Side-chain changes in a minibinder against a DUF866 domain protein

A tryptophan, accompanied on its strand by two tyrosines and surrounded by acidic side chains, marks the binding site on this DUF866 domain protein from Ascomycota. An 86-residue, three-helix minibinder faces it with helices 1 and 3. All structures and effects on binding described here come from computational prediction, not laboratory measurement.

Target sequence: MVLALALKAELNGVTDLRPADTEDAPFFYTFKVQCTSCRETHPNPVSVNRFEQNEQSGSKGEANFVWRCKNCKREHSANIKAAPTSYPQSDPPKKINILEFDCRGLEFVEFKAEGEFLATGIESGTKFSGIELPDGEWYDYDEKAGEEVSITNVEWEIRRA

Starting binder: NHPLDLLALREFKAMYERILSDMRRNARTEEAKAEYIRQFIAGYHAIRAKYPNVSPRMKELLERLAQQRFNRLVRLLEQFLRRQQQ

In silico complex, binder last:
Amino acid sequence: MVLALALKAELNGVTDLRPADTEDAPFFYTFKVQCTSCRETHPNPVSVNRFEQNEQSGSKGEANFVWRCKNCKREHSANIKAAPTSYPQSDPPKKINILEFDCRGLEFVEFKAEGEFLATGIESGTKFSGIELPDGEWYDYDEKAGEEVSITNVEWEIRRA
Amino acid sequence: NHPLDLLALREFKAMYERILSDMRRNARTEEAKAEYIRQFIAGYHAIRAKYPNVSPRMKELLERLAQQRFNRLVRLLEQFLRRQQQ
């Protein structure tokens, strides 16, 4: 099943909000995960990145995340399908899918917004880095534009793609 | 905006980035990380004292940024403590 991580946020003075996610410095997407067959919850939240490759049993090759459920004894996997989509400023804010997962026998039930995000000054092109969103808000100043900037009212949703 | 506003803002950002970088690279104990957080607090107050005549809007912005960056440094310490527990 293909699932999506959807984002909705109020962007003021910035656009193209996205995870800082490169091969040299991967973004680690942190999720609570549950087996869909037996409803077994993975004991700890998991971190998945789109560059890590883990071996699957039965000559299935590799996947970004691999887990064997002790209850149903089935091996489950997830792959991040592509680089994240940048989230553009809009008025009103819209919820859009920024990342898609190919999930086999598991479901992501909660996203924890840990890690670094990037954004760009909407008129100025100023690059903002080091953005963290665990409290659903971030503030800065755009010197080139001469204005305060912010990201607020951040909402995350895991939904079918 | 007032020219001193941008000088204060730039100095604040430079101070924060130095402390964040040093805390990540050099602080290997709870006490060392806490010391960098104290250095951040002291650095913020020193910048406010150095630039007493920034605009009222810049004063409000610096206070908000200081709170936000302080919270980030505290989260780094909290993450360290969690890893020490297992």

Residues numbered above 100 belong to the target, and all others named here belong to the binder. Each mutant is built on and compared with the baseline, the best design so far.

(1) Swapped into the starting design, His2→Arg + Lys13→Arg boosts predicted binding. On helix 1, Lys13 forms a salt bridge with target Asp140 and a hydrogen bond to the Tyr141 backbone. Arg13 keeps both, and its broader charged group also reaches Glu143. Leu9 gains contact with Glu143, while Arg75 loses its bridge to Asp135. Position 2 makes no lasting contact either way, so Arg13 is the likelier, though unproven, contributor. Both changes carry forward.

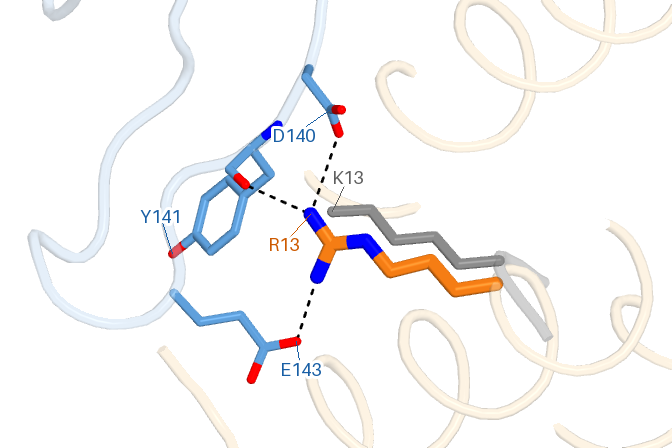
Lys13→Arg beside target Asp140, Tyr141 and Glu143, with the old side chain gray, the new one orange and target residues blue. Throughout, dashed lines are the polar contacts of just the one model drawn; the description keeps to bonds found in a majority of the models.

(2) For Glu17→Asp + Asn26→Leu + Gln79→Arg, the computed result is a gain in binding over the baseline. Positions 17 and 26 on helix 1 stay out of the interface. On helix 3, Arg79 pairs with target Glu132 where glutamine had no steady partner, which plausibly accounts for the gain. All three changes are kept.

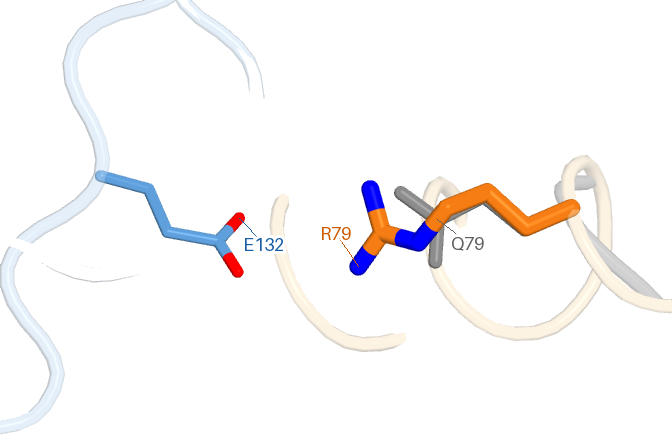
Gln79→Arg beside target Glu132.

(3) Benchmarked against the baseline, Gln68→Glu + Arg72→Tyr ranks far lower for predicted binding. On helix 3, Gln68 rests against target Trp138 and Tyr139 and hydrogen-bonds to the Tyr139 backbone, while Arg72 touches Gly130 and pairs with Glu132. The mutant cannot be placed reliably on the target. Adding a negative charge and removing a positive one probably suits this acidic surface poorly.

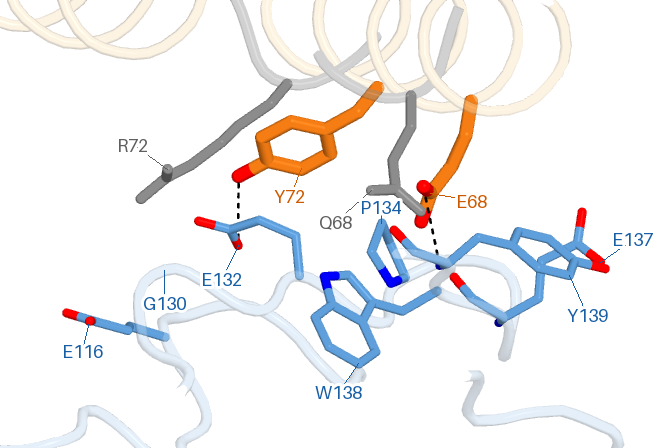
Gln68→Glu + Arg72→Tyr near target Gly130, Glu132, Trp138 and Tyr139.

(4) Against the baseline, Leu6→Glu + Leu26→Tyr loses on modelled affinity. Leu6 on helix 1 lies against target Glu143, and glutamate gives up that contact, perhaps through charge repulsion. Position 26 has no stable contact in either form.

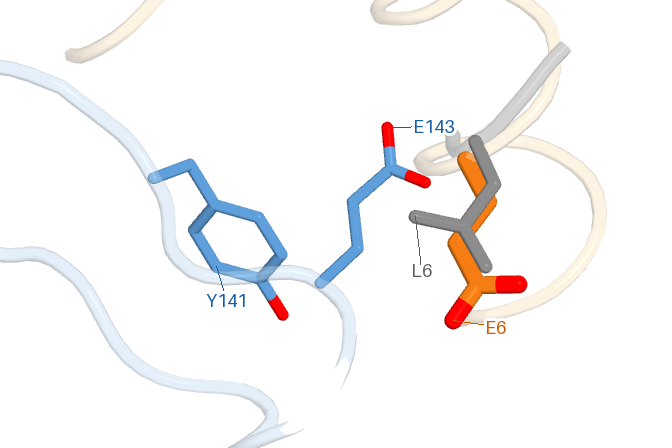
Leu6→Glu near target Tyr141 and Glu143.

(5) Under Arg13→Leu + Arg79→Gln, the interface is expected to become much weaker. Leu13 only grazes target Asp140 and Glu143, losing both salt bridges and the hydrogen bond to Tyr141. Gln79 lets go of Glu132. Lost charge pairing is the likely cause, although the share of each position is unknown.

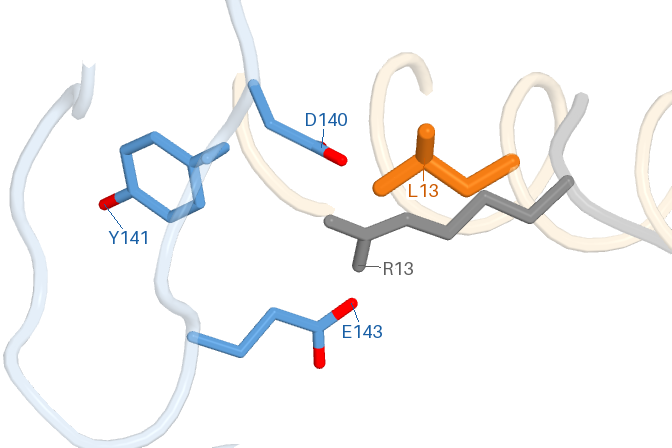
Arg13→Leu near target Asp140, Tyr141 and Glu143.

(6) Pro3→Ala + Gly43→Glu is predicted to make little difference to binding. Neither position 3 on helix 1 nor position 43 on helix 2 engages the target steadily, before or after. The baseline stands.

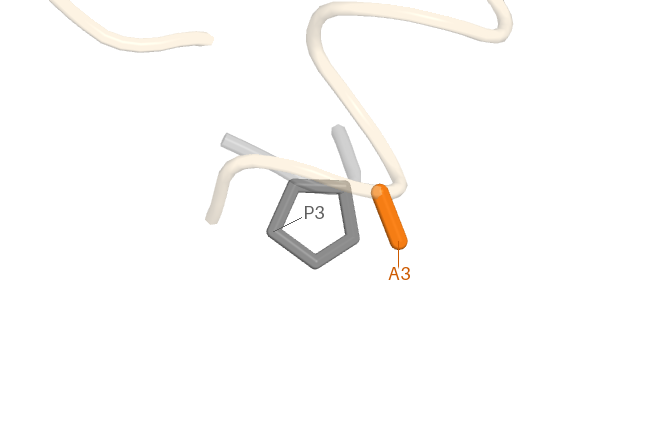
Pro3→Ala, with no target residue close enough to draw.

(7) Introduced into the baseline, Arg10→His + Leu61→Tyr + Gln68→Ile severely impairs predicted binding. In the baseline, Arg10 pairs with target Glu143, Leu61 sits against Tyr141 and Glu148, and Gln68 bonds to the Tyr139 backbone. The mutant has no dependable binding geometry. Histidine's weaker charge, tyrosine's bulk and isoleucine's lack of a polar group could each contribute.

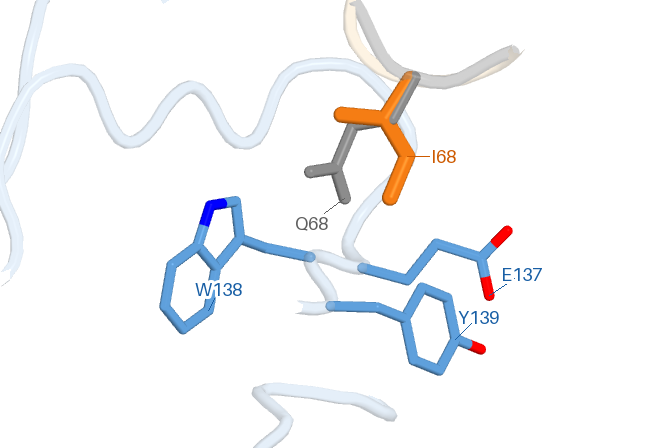
Gln68→Ile, laid onto the earlier design's pose, near target Glu137, Trp138 and Tyr139.

(8) For Arg64→Asn + Gln68→Asn + Arg72→Gln, the computed result is a loss in binding relative to the baseline. Along helix 3, Asn64 leaves target Tyr139, and the shorter Asn68 touches Tyr139 but loses Trp138 and the backbone bond. Gln72 trades the Glu132 salt bridge for a backbone hydrogen bond. Arg75 shifts from Glu132 to Asp135, and new links from Arg24 to Glu132 and Arg69 to Tyr139 apparently fail to compensate.

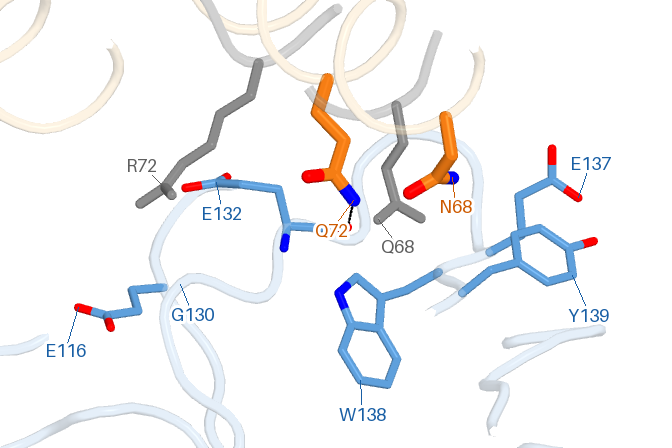
Gln68→Asn + Arg72→Gln near target Glu132, Trp138 and Tyr139.

(9) Compared with the baseline, Gln68→Lys + Arg72→Asn ranks far lower for modelled binding. Lys68 still touches target Tyr139 and gains a salt bridge to Glu137, but loses Trp138 and the backbone bond. Asn72 touches Glu132 without pairing charges. Nearby arginines rearrange, with Arg57 and Arg75 losing bridges as Arg24 and Arg64 gain them. An acidic target, it seems, does not reward positive charge at every position.

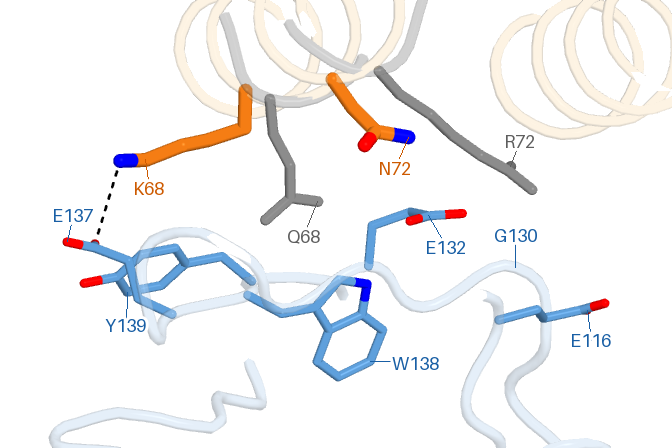
Gln68→Lys + Arg72→Asn near target Glu132, Glu137, Trp138 and Tyr139.

(10) Against the baseline, Leu9→Lys + Gln68→Phe loses heavily on predicted affinity. Leu9 on helix 1 normally covers target Tyr141 and Glu143. The mutant's placement is too uncertain to assign contacts, but lysine may cover the aromatic ring less well, and a phenylalanine side chain cannot supply the hydrogen bond of Gln68.

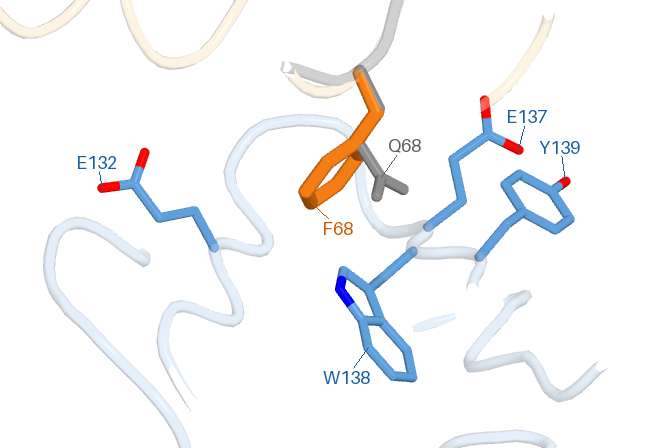
Gln68→Phe, laid onto the earlier design's pose, near target Glu132, Trp138 and Tyr139.

(11) Under Tyr16→Phe + Asn53→Gly, the interface is expected to become stronger. Position 16 lies on helix 1 and position 53 in a loop. Neither holds a target contact before or after, so their contacts do not explain the gain. Both changes enter the baseline.

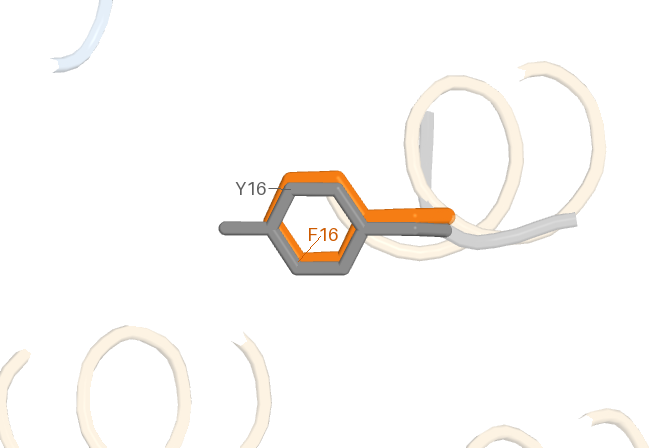
Tyr16→Phe, with no target residue close enough to draw.

(12) Arg48→Met + Arg72→Lys + Leu81→Ile leaves predicted binding about the same. In this baseline, Arg72 bridges target Glu116 and Glu132 and hydrogen-bonds to the Gly130 backbone. Lysine loses the Glu132 bridge but still touches that residue and keeps the other two bonds, which appears sufficient. Positions 48 (helix 2) and 81 (helix 3) lie outside the interface. None of the changes is kept.

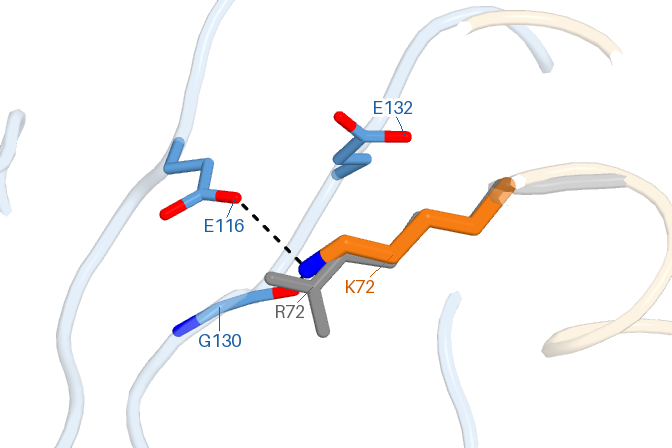
Arg72→Lys near target Glu116, Gly130 and Glu132.

(13) Swapped into the baseline, Arg24→Asn + Arg57→Met + Gln68→Arg greatly impairs computed binding. The neutral residues at 24 and 57 drop salt bridges to target Glu116 and Glu148, respectively. Arg64 picks up Glu148, but Arg72 also loses Glu116. Arg68 pairs with Glu137 and touches Tyr139 while giving up Trp138 and the backbone bond, much as lysine does. Any of these losses may matter.

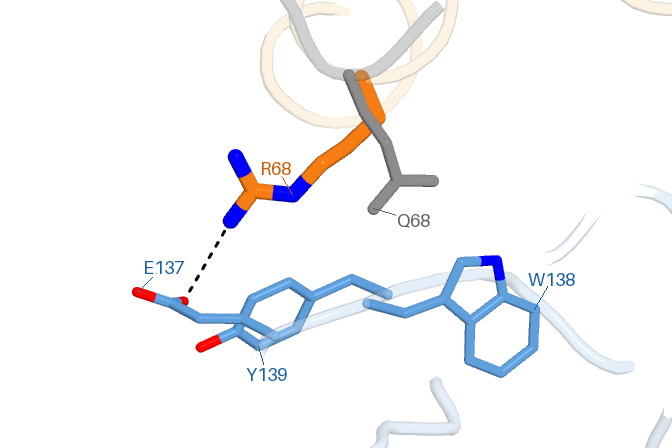
Gln68→Arg near target Glu137, Trp138 and Tyr139.

(14) For Ala66→Gly + Arg72→Lys + Leu76→Glu, predicted binding is roughly at parity with the baseline. Lys72 again holds target Glu116 and Gly130. Positions 66 and 76 on helix 3 have no steady target partner, which may be why the added acid is tolerated. The baseline is unchanged.

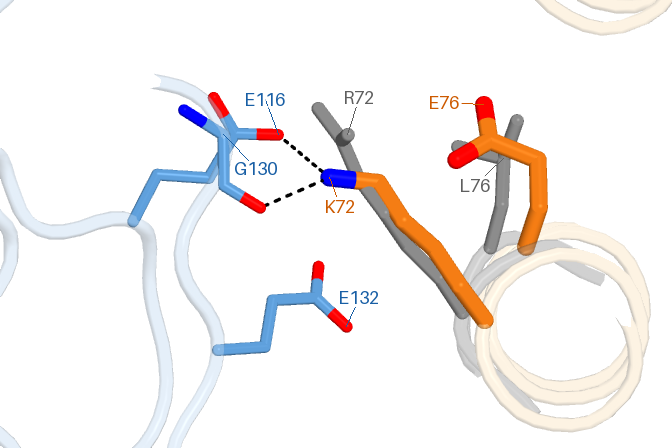
Arg72→Lys + Leu76→Glu, shown with target Glu116, Gly130 and Glu132.

(15) Benchmarked against the baseline, Leu6→Met + Arg64→Phe ranks far lower for predicted binding. The original residues lean on target Glu143 and Tyr139, respectively, and no trustworthy complex emerges for the mutant. Replacing a flexible, charged arginine with a rigid ring may be the larger disturbance, but the two changes are not separated.

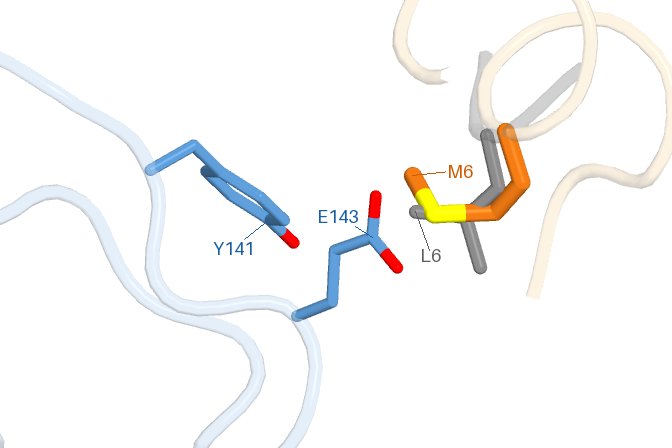
Leu6→Met near target Tyr141 and Glu143.

(16) Against the baseline, Arg13→Lys + Arg57→Asn loses by a wide margin on modelled affinity. Lys13 keeps target Asp140 and Tyr141 but not Glu143, and Asn57 releases Glu148. Both bridges to Glu116, from Arg24 and Arg72, also disappear. New contacts from Arg64 to Glu148 and Leu65 to Tyr139 seem unable to offset these losses.

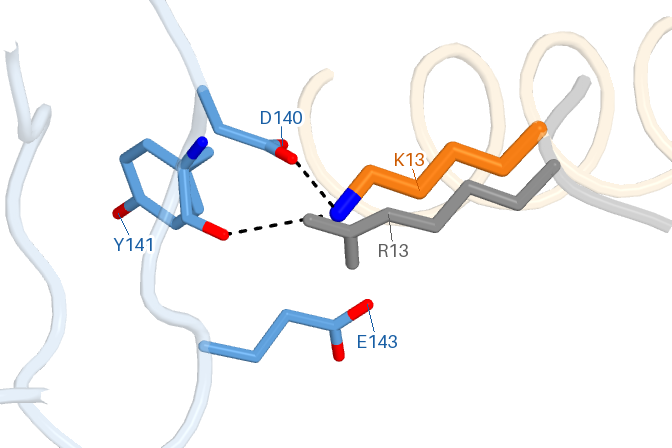
Arg13→Lys near target Asp140, Tyr141 and Glu143.

(17) Under Arg2→Gln + Arg75→Tyr, the interface is expected to become weaker. Position 2 loses only a glancing contact with target Gly146. On helix 3, Tyr75 stays against Pro134 but exchanges the Glu132 salt bridge for a hydrogen bond to Glu114. Arg24 moves from Glu116 to Glu132, Arg72 loses Glu116, and Gln68 loses its backbone bond, so the cost may be spread across the interface.

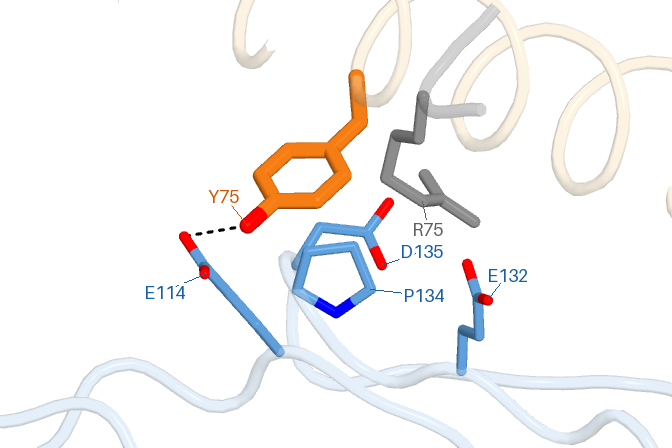
Arg75→Tyr near target Glu114, Glu132, Pro134 and Asp135.

The best design is mutant 11, which carries His2→Arg + Lys13→Arg + Tyr16→Phe + Glu17→Asp + Asn26→Leu + Asn53→Gly + Gln79→Arg. It is predicted to bind far better than the starting design, and its interface is modelled with confidence.

Final binder: NRPLDLLALREFRAMFDRILSDMRRLARTEEAKAEYIRQFIAGYHAIRAKYPGVSPRMKELLERLAQQRFNRLVRLLERFLRRQQQ

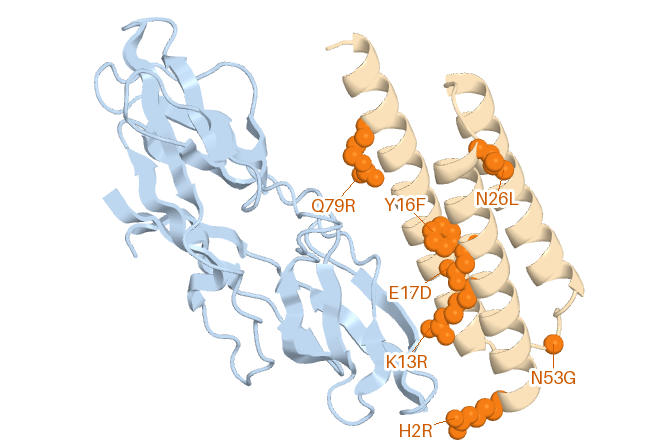
The final complex, with the target pale blue, the binder pale orange and side chains that differ from the start as orange spheres.

The predictions favor a binder that meets the target's acids with long, positively charged side chains. On helix 1, Arg10 pairs with Glu143, Arg13 with Asp140 and Glu143, and Arg24 with Glu116. On helix 3, Arg57 pairs with Glu148, Arg69 with Asp140, and Arg72, Arg75 and Arg79 with Glu132. Arginine appears preferable at 13, whereas lysine also serves at 72.

Along the target's aromatic strand and the adjoining Glu143, they favor leucines at 6, 9 and 61, Arg64 against Tyr139, and Gln68 touching Trp138 while bonding to the Tyr139 backbone. Every mutant that replaces Gln68 fares worse, although each also carries other changes. The predictions argue against acidic side chains at contact positions, aromatic rings at 61, 64, 68, 72 or 75, and neutral replacements for the salt-bridging arginines.